# Design review: an antibody Fv against a DUF5615 family PIN-like protein from Halobacteria

The surface covered by this binder had two parts: a polar loop region with two exposed isoleucines, and a strand near the end of the chain, flanked by acidic residues and a tryptophan. The target was a DUF5615 family PIN-like protein from Halobacteria, and the binder was an antibody Fv with a heavy and a light chain. Both the poses and the verdicts on binding came from structure prediction; nothing here was measured.

Target sequence: MARVQFLADEHIPGPFLTAVDSLGYEVLRVKDEFSEGTADRRLLEFGRETGRVVLTCDTRFTIVDNDIVTDHGGVIYADQAFLQTNPEDAANGIDRIATTMPADEIIENEFYLSDWV

Starting design: VH: EVHLVESGGGLVQPGRSLRLSCAASGFTFDGYRSHWVRQAPGKGLEWVSDINDETGDTGYADSVKGRFTVSRDNAKNSLYLQMNSLRGEDTAIYYCAKTLFVRDGGLIRKSEVWGQGTTVTVSS VL: DIQMTQSPILLSASVGDRVTITCRASQSVGKDLNWYQQRTNGSPRLLIYAARKLASGVPSRFSGSGSGTDFTLTINSLQPDDEADYYCQQSDRSYPWTFGAGTRLEIK

Modelled complex:
């Protein structure tokens, strides 16, 4: 019943976040909540703790190093150039994931935004 | 599309050494971890060794620690298992496996590719 | 080392049945629990990882549940091709990783 919430890493463009916000989704920005250089594992843990899906342009965000965290709130990978040039289309992709998937099927899963645009 | 082929098995006397190879071919979407798993005749699966393809960190079953060494050669897209001081209880089919992440129906899912195995027999 | 105990050792069922296989770890493995299928003369096949996530290409009639020490593999609407040995495996952050002893599923 609760609307999906997001945590956007520092490489996610502002116009895209504005479009996501205009669709009624709450987005926290990593740069507003964390020190520069905070480890990806910590961001994944925070997403799990707070019920937020991580938005990132780093397609290896969860699969680096030994047994990367699988216990997260969900992760969406996006192409930065696409977010910059097509922010509204990208935001519609976010909305499609959020409305199509049950919440318990977003948690602990990883999505490629381009598959939903 | 990704295939793994094990080789290097055979009949060997106790105390001797063998080197198993696992060659990957085909297009690899994403590689993460590589494994050796063995199965003694009529028995269940036994994890032998693991290597993280990025960090090089390794793990071993207690029964093989100190005798077996897993390694990889990324240029040859190959995984190796050096088996020293072989014993009768090392007799088994040895499988290699590689973990991949693939795009499937709007999700990213784990996939594993397994070879058909190579037989090692340790007998006097 | 973490020991994995499977039950039952042998399971006999009919096409269309729903079956459940259980796996118990000697200490908590969180959600680091995988399920494998091995058909006669075949290589192992990953079915479920992270306790509940379907591996690519695995039909949705397979499902996994549990966390900590107690885990369940459920197969709904058995098919003839489901006749196989089934293994749980923990892949906790600490080595060594271990398999259960297996469950033989026979289809009547």
């Amino acid at each position: 019943m609760a609307r999906v919430q997001f945590l956007a890493d520092e490489h996610i463009p502002g116009p895209f976040l504005t479009a996501v916000d205009s669709l009624g989704y709450e987005v926290l920005r990593v740069k507003d909540e964390f020190s520069e250089g905070t480890a990806d594992r910590r961001l994944l843990e925070f997403g799990r703790e707070t019920g937020r899906v991580v938005l990132t342009c780093d397609t290896r965000f969860t699969i680096v190093d030994n047994d990367i965290v699988t216990d997260h709130g969900g992760v969406i990978y996006a192409d930065q150039a696409f977010l910059q040039t097509n922010p509204e289309d990208a935001a519609n992709g976010i909305d499609r994931i959020a409305t199509t998937m049950p919440a318990d099927e977003i948690i602990e899963n990883e999505f490629y935004l381009s598959d939903w645009v | 599309e990704v295939h793994l082929v094990e080789s290097g098995g055979g009949l060997v006397q106790p105390g001797r050494s063998l080197r198993l190879s696992c060659a990957a071919s085909g297009f690899t979407f994403d590689g993460y971890r590589s494994h050796w798993v063995r199965q003694a005749p009529g028995k269940g699966l036994e994890w032998v060794s693991d290597i993280n393809d990025e960090t090089g960190d390794t793990g071993y079953a207690d029964s093989v620690k100190g005798r077996f060494t897993v390694s990889r050669d990324n240029a040859k897209n190959s995984l190796y298992l050096q088996m020293n001081s072989l014993r009768g209880e090392d007799t088994a089919i040895y499988y290699c496996a590689k973990t991949l992440f693939v795009r499937d129906g709007g999700l990213i899912r784990k996939s594993e590719v397994w070879g058909q195995g190579t037989t090692v027999t340790v007998s006097s | 080392d973490i020991q994995m105990t499977q039950s039952p050792i042998l399971l006999s069922a009919s096409v269309g049945d729903r079956v459940t296989i259980t796996c118990r770890a000697s200490q908590s493995v969180g959600k680091d629990l995988n399920w494998y299928q091995q058909r006669t003369n075949g290589s192992p096949r990953l079915l479920i990882y992270a306790a509940r996530k379907l591996a690519s290409g695995v039909p949705s009639r397979f499902s996994g549940s549990g966390s900590g020490t107690d885990f369940t593999l459920t197969i709904n609407s058995l098919q003839p091709d489901d006749e196989a040995d089934y293994y749980c495996q923990q892949s906790d952050r600490s080595y060594p990783w271990t398999f259960g002893a297996g469950t033989r599923l026979e289809i009547k």

Residues were counted sequentially along each chain, not by an antibody numbering scheme. In the starting model, heavy CDR-H1 and CDR-H2 faced the target loop: heavy Y32 rested against target I63, heavy E54 formed a salt bridge with target R60, and heavy N52 and D57 hydrogen-bonded to target N66. Heavy CDR-H3 ran along the target strand, where heavy I108 and target E110 paired backbone to backbone. The light chain placed K31, R52 and K53 near target E108 and E110. Each candidate below altered the incumbent, meaning the best design so far.

## 1. Heavy T55->S and light R93->L

This candidate combined a substitution in CDR-H2 with one in CDR-L3. It was predicted to bind worse, so the starting design remained the incumbent. Heavy T55 had made only slight contact with target N66, while light R93 sat near target R41, a residue of the same charge. The variant could not be placed reliably, so its new contacts are unknown. Removing a like-charge neighbor might have been expected to help; the contacts do not explain why it did not.

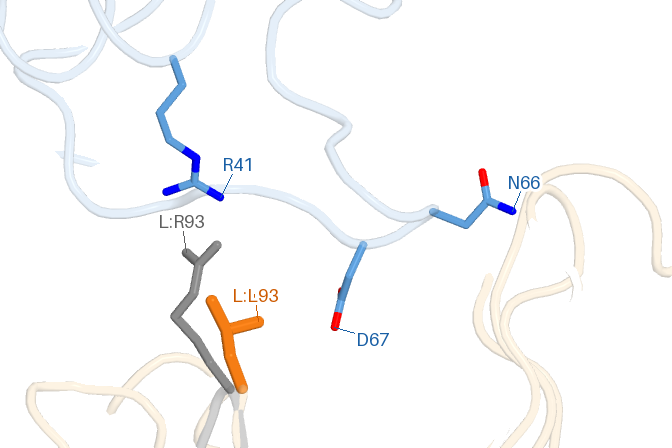
Light R93->L, with the old side chain in gray, the new one in orange, and target R41, N66 and D67 in blue. Only one of the repeated predictions is pictured each time, with dashes for its possible hydrogen bonds; the text goes by what most predictions agree on, which may be fewer bonds.

## 2. Light R52->K

Here one basic residue in CDR-L2 replaced another. Predicted binding was weaker, and the incumbent stayed. The arginine had formed a salt bridge with target E108, and its side chain had also hydrogen-bonded to the backbone of target I107. No dependable pose was available for the lysine. Lysine keeps the positive charge but has fewer hydrogen-bonding groups, so it probably could not serve both partners as well.

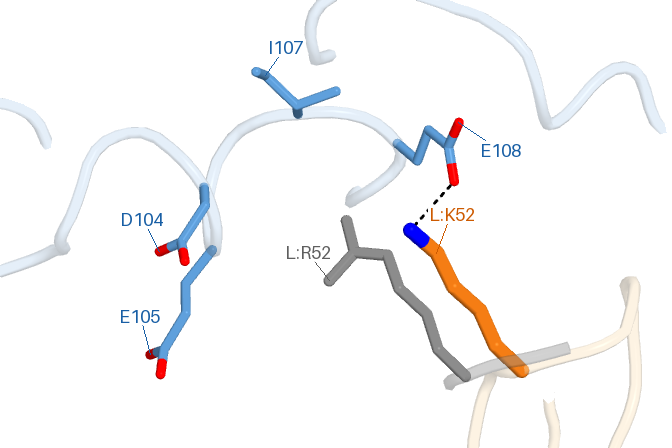
Light R52->K beside target D104, E105, I107 and E108.

## 3. Light K31->L

This substitution put a leucine in CDR-L1. It was predicted to be severely damaging, and the incumbent was retained. Light K31 had lain along target E108 and formed a salt bridge with it, despite having the like-charged target R48 nearby. The new pose was too uncertain to read. The likely reason is simple: leucine has no charge with which to pair with the glutamate.

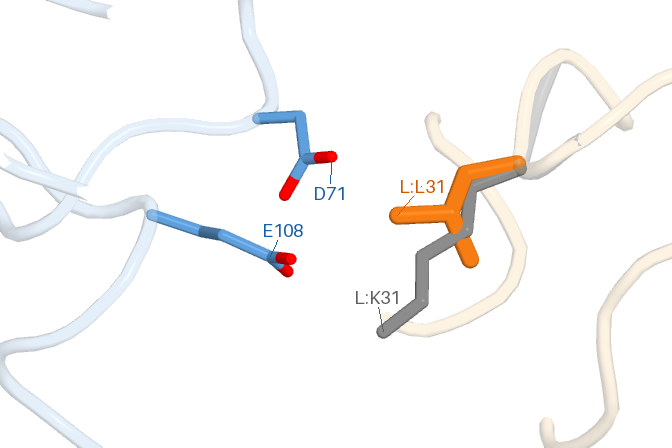
Light K31->L laid onto the earlier design's pose, near target D71 and E108.

## 4. Heavy G106->M

In CDR-H3, a residue with no side chain gave way to a long, flexible one. The result was a large predicted loss, and the incumbent did not change. Heavy G106 had hydrogen-bonded through its own backbone to target W116. The model gave no trustworthy placement for the methionine variant. A plausible inference is that the added bulk kept the loop from coming close enough to make that backbone contact.

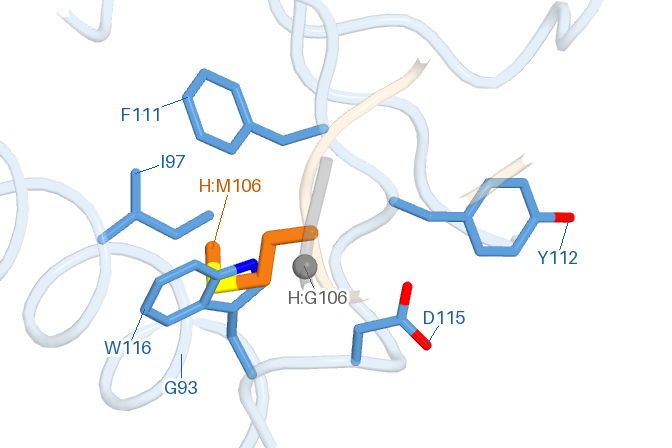
Heavy G106->M laid onto the earlier design's pose, with target G93, I97, F111, Y112, D115 and W116.

## 5. Heavy D57->V and heavy L107->D

This candidate removed an acid from CDR-H2 and introduced one into CDR-H3. Binding was predicted to be far worse, so the incumbent stood. Heavy D57 had hydrogen-bonded to target N66, which valine's side chain cannot do. Heavy L107 had rested against target N109 and F111, where a charged aspartate would probably be a poor replacement for a greasy side chain. The pose was unreliable, and the pairing leaves each substitution's share of the loss unknown.

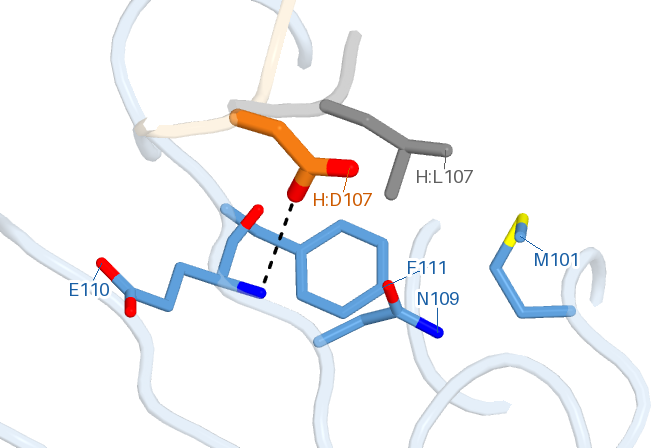
Heavy L107->D near target M101, N109, E110 and F111.

## 6. Heavy D30->E and light R93->W

One acid replaced another in CDR-H1, while a bulky aromatic took the place of arginine in CDR-L3. Together they were predicted to be strongly harmful, and the incumbent was kept. Heavy D30 had touched target R60 only lightly; light R93 was again the residue near target R41. With no reliable pose for the variant, the earlier contacts do not account for so large a drop, nor do they show which substitution mattered more.

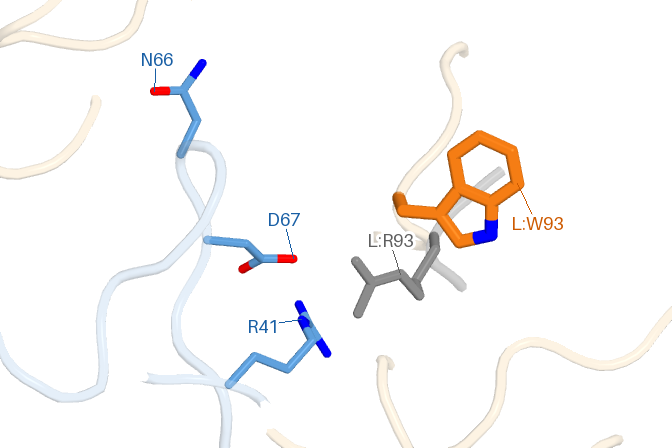
Light R93->W with target R41, N66 and D67.

## 7. Heavy F101->W

This was a swap between aromatic residues in CDR-H3. The tryptophan was predicted to be damaging, and the incumbent was unchanged. Heavy F101 had sat against target I63, a small hydrophobic patch within a mostly polar loop. The variant's own contacts could not be determined with confidence. Tryptophan is also aromatic but larger, so a lack of room is the likeliest explanation.

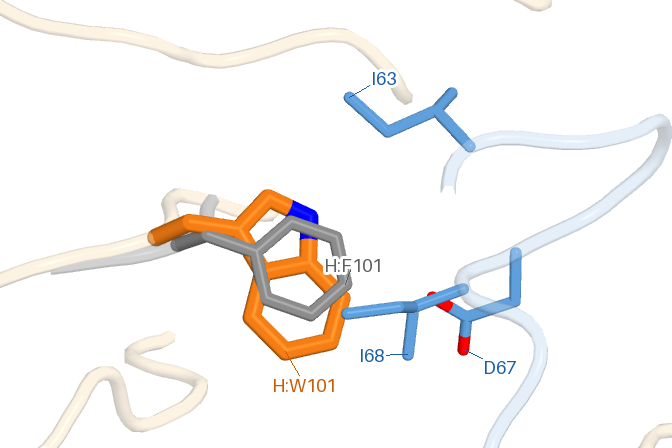
Heavy F101->W near target I63, D67 and I68.

## 8. Light W97->Y

Another aromatic exchange followed, this time in CDR-L3. The candidate was predicted to bind better and became the new incumbent. Neither the tryptophan nor the tyrosine held a steady contact with the target, so any benefit had to be indirect. Elsewhere, the heavy Y32 side chain gained a hydrogen bond to the backbone of target N66, and heavy R109 gained one to target N109. The smaller ring may have let the binder settle slightly differently, though the contacts do not prove it.

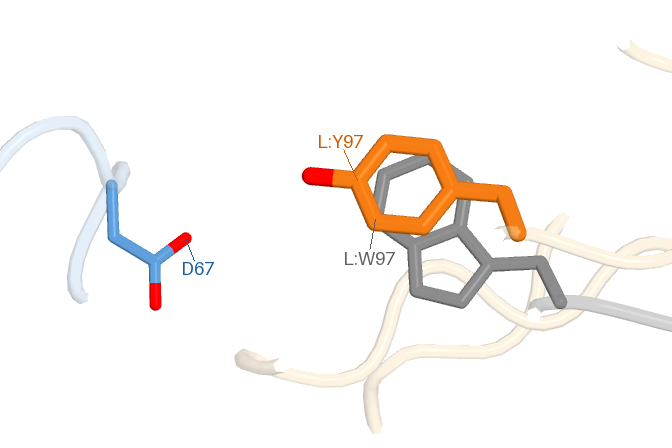
Light W97->Y, with target D67 shown.

## 9. Heavy T55->N, heavy G106->R and heavy R109->L

This candidate changed one CDR-H2 residue and two in CDR-H3. It showed a large predicted loss, leaving the incumbent with light Y97 in place. In that design, heavy T55 hydrogen-bonded to target N66, heavy G106 reached target W116 through its backbone, and heavy R109 hydrogen-bonded to target N109. The variant's pose was not dependable. Leucine cannot replace the arginine's hydrogen bond, and bulk at 106 was again a plausible problem, but the three effects cannot be separated.

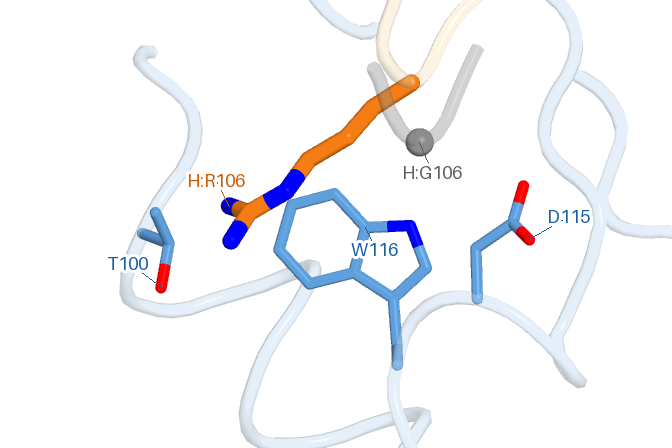
Heavy G106->R with target T100, D115 and W116.

## 10. Heavy E54->D and heavy F101->M

A shorter acid entered CDR-H2 and a flexible hydrophobic residue entered CDR-H3. The pair was predicted to be advantageous and was carried forward as the new incumbent. Heavy D54 preserved the salt bridge with target R60, and heavy M101 still rested against target I68, as F101 had in the previous incumbent. Heavy K110 now also lay against I68, and light K53 gained a hydrogen bond to target N109. The hydrogen bonds from heavy Y32 and R109 were lost. Both substitutions apparently preserved the chemistry their sites needed, but the gain belongs to the pair.

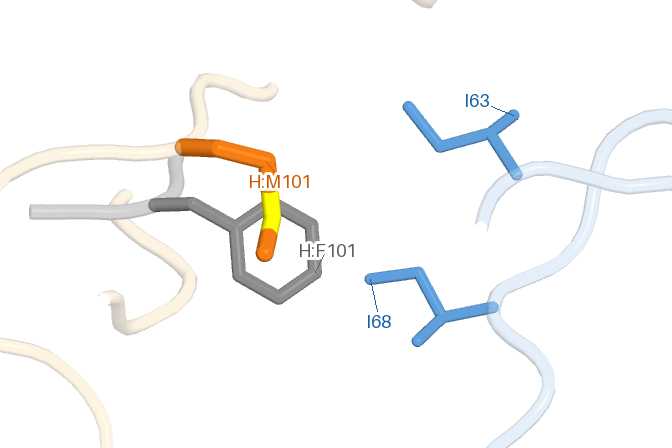
Heavy F101->M beside target I63 and I68.

## 11. Heavy G31->P, heavy Y32->F and heavy R103->T

Two neighboring CDR-H1 residues and one in CDR-H3 changed together. Predicted binding was stronger, and all three substitutions joined the incumbent. Heavy P31 kept the backbone hydrogen bond to target R60, and heavy F32 stayed against target I63 and I68. Heavy R103 had formed a salt bridge with target D115 and touched Y112; T103 instead hydrogen-bonded to D115 and sat against it.

Nearby, heavy D30 gained a salt bridge with R60, and heavy L107 regained contact with N109. In exchange, light K53 lost its salt bridge with target E110, and heavy G106 lost a backbone pairing with Y112. Phenylalanine's nonpolar ring plausibly suited the isoleucines, but no single substitution can claim the gain.

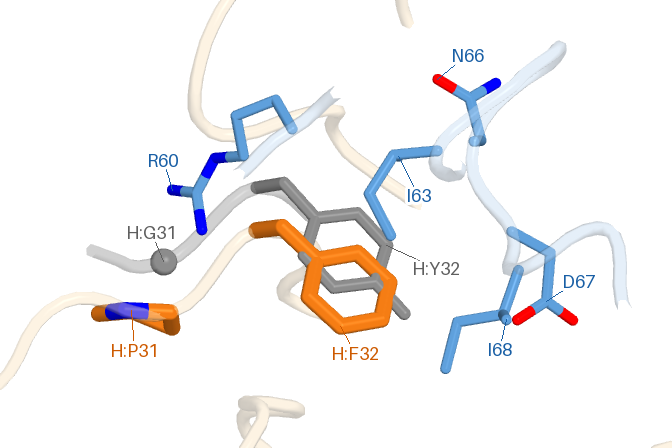
Heavy G31->P and Y32->F near target R60, I63, N66, D67 and I68.

## 12. Heavy D54->S and light K53->N

This candidate replaced a charged residue with a small polar one in CDR-H2 and did much the same in CDR-L2. It was predicted to bind far worse, so the incumbent held. Heavy S54 had no steady contact in place of D54's salt bridge with target R60. Light K53 had rested against target T70 and hydrogen-bonded to N109 and the backbone of E108; N53 made only slight contact with E108 and N109.

Heavy K110 also lost its salt bridge with target D67, and M101 its contact with I68. Losing a charge opposite R60 probably hurt, but the two substitutions were not tested apart.

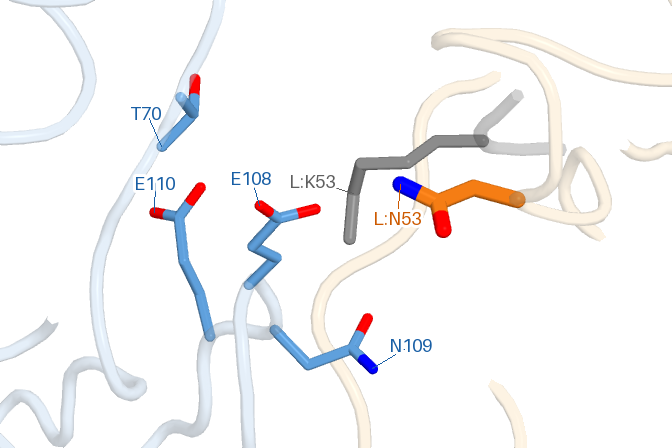
Light K53->N near target T70, E108, N109 and E110.

## 13. Heavy F32->L and light Y95->F

Here CDR-H1 lost an aromatic ring and CDR-L3 lost a hydroxyl. The combination was predicted to be highly damaging, and the incumbent remained. Heavy L32 still met target I63 but no longer I68, though its backbone gained a hydrogen bond to N66. Light Y95 had hydrogen-bonded to target N66, and F95 made no steady contact. Light K53 recovered its salt bridge with E110, evidently without offsetting the damage. Phenylalanine cannot replace the tyrosine's hydrogen bond, a likely contributor alongside the loss of the ring at 32.

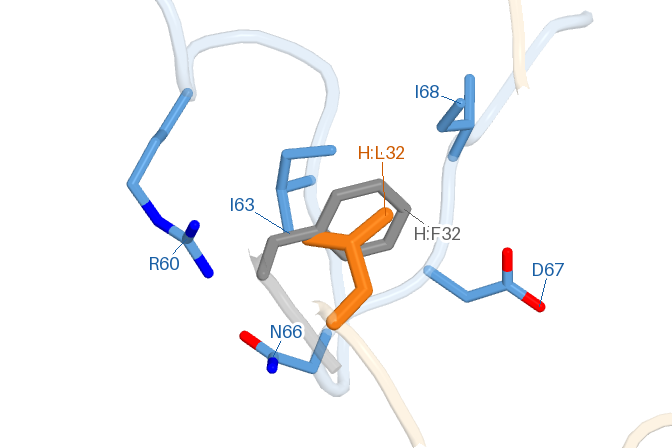
Heavy F32->L with target R60, I63, N66, D67 and I68.

## 14. Heavy N52->L and heavy G106->F

A hydrophobic residue replaced asparagine in CDR-H2, and a large aromatic replaced glycine in CDR-H3. The outcome was a steep predicted loss, so the incumbent stayed. Heavy L52 still touched target N66 but lost the hydrogen bond that N52 had made. Heavy F106 gained contact with target M101 and W116, yet lost the backbone hydrogen bond to W116. Heavy T103 and R109 also lost contacts, with D115 and N109 respectively. Extra hydrophobic contact seemingly did not make up for lost polar bonds, although the blame cannot be divided.

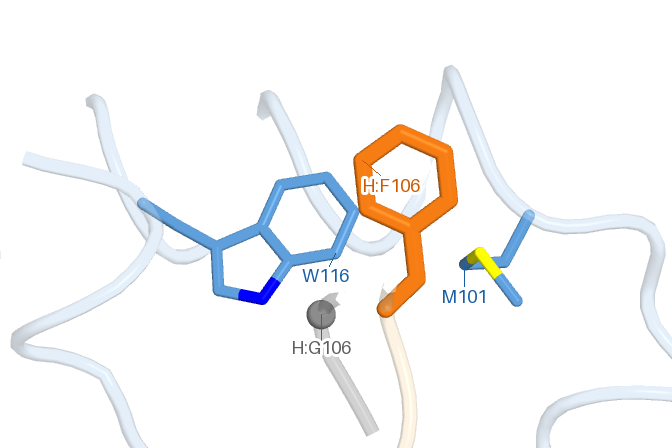
Heavy G106->F beside target M101 and W116.

## 15. Heavy T103->K

This substitution returned a positive charge to CDR-H3. It was predicted to be harmful, and the incumbent was retained. Heavy T103 had hydrogen-bonded to target D115 and rested against it. K103 formed a salt bridge with D115 and lay against Y112, while light K53 regained its salt bridge with E110. Against those gains, heavy D54 lost contact with the side of R60, though not a listed salt bridge, and heavy R109 lost its hydrogen bond to N109. The longer chain may have disturbed the surrounding fit; having a charge partner was not enough.

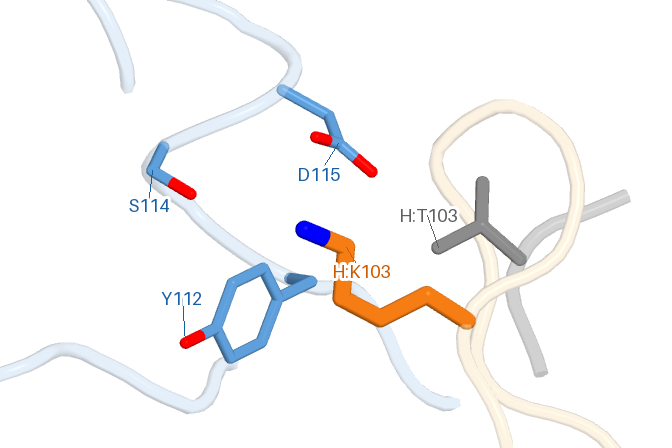
Heavy T103->K near target Y112, S114 and D115.

## The best design and what this target wants

The best design was the incumbent set by candidate 11. It carried heavy G31->P, Y32->F, E54->D, F101->M and R103->T, plus light W97->Y, and its predicted gain over the start was large.

Best design: VH: EVHLVESGGGLVQPGRSLRLSCAASGFTFDPFRSHWVRQAPGKGLEWVSDINDDTGDTGYADSVKGRFTVSRDNAKNSLYLQMNSLRGEDTAIYYCAKTLMVTDGGLIRKSEVWGQGTTVTVSS VL: DIQMTQSPILLSASVGDRVTITCRASQSVGKDLNWYQQRTNGSPRLLIYAARKLASGVPSRFSGSGSGTDFTLTINSLQPDDEADYYCQQSDRSYPYTFGAGTRLEIK

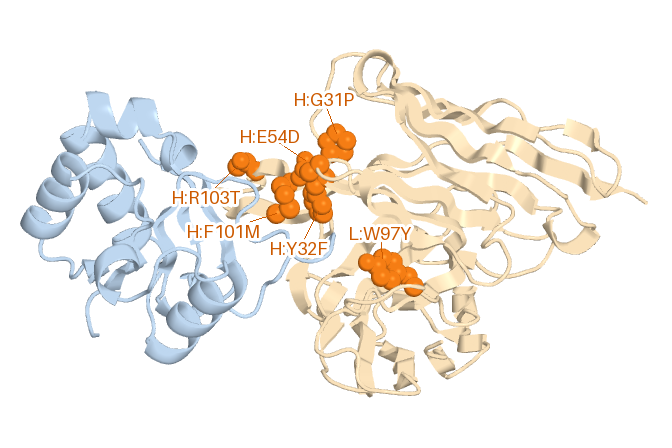
The whole final complex, with the target in pale blue, the binder in pale orange, and side chains that differ from the start shown as orange spheres.

At the target loop, the predictions favored an acid at heavy 54 facing R60, with aspartate serving well, and a nonpolar aromatic at heavy 32 against I63 and I68. Heavy 101 also needed a hydrophobic side chain, but not an oversized one: methionine was part of a gain, while tryptophan alone did harm. Asparagine at heavy 52 and tyrosine at light 95 supplied hydrogen bonds to N66. Their replacements lost those bonds, but only in paired candidates, so their individual weight is uncertain.

Along the strand, glycine at heavy 106 was the firmest requirement. Methionine alone brought a large predicted loss, and candidates with arginine or phenylalanine there also fared far worse. Heavy 107 appeared to want a hydrophobic residue, though aspartate was tried only alongside another change. At heavy 103, compact, polar threonine was favored over lysine in a direct test.

On the light chain, positive charge at 31 and specifically arginine at 52 suited target E108. Lysine at 53 also looked valuable, with the doubt that comes from a paired test. Arginine at 93 is best left alone for now: both candidates that replaced it did worse, for reasons the contacts do not show. Tyrosine at light 97 helped without touching the target, a reminder that supporting positions can matter.

The predictions therefore advise against bulk at heavy 106, loss of charge opposite R60 or E108, and trading hydrogen bonds to N66 for greasy contact. A new salt bridge or hydrophobic contact should not be taken as an improvement by itself; several losing candidates had one.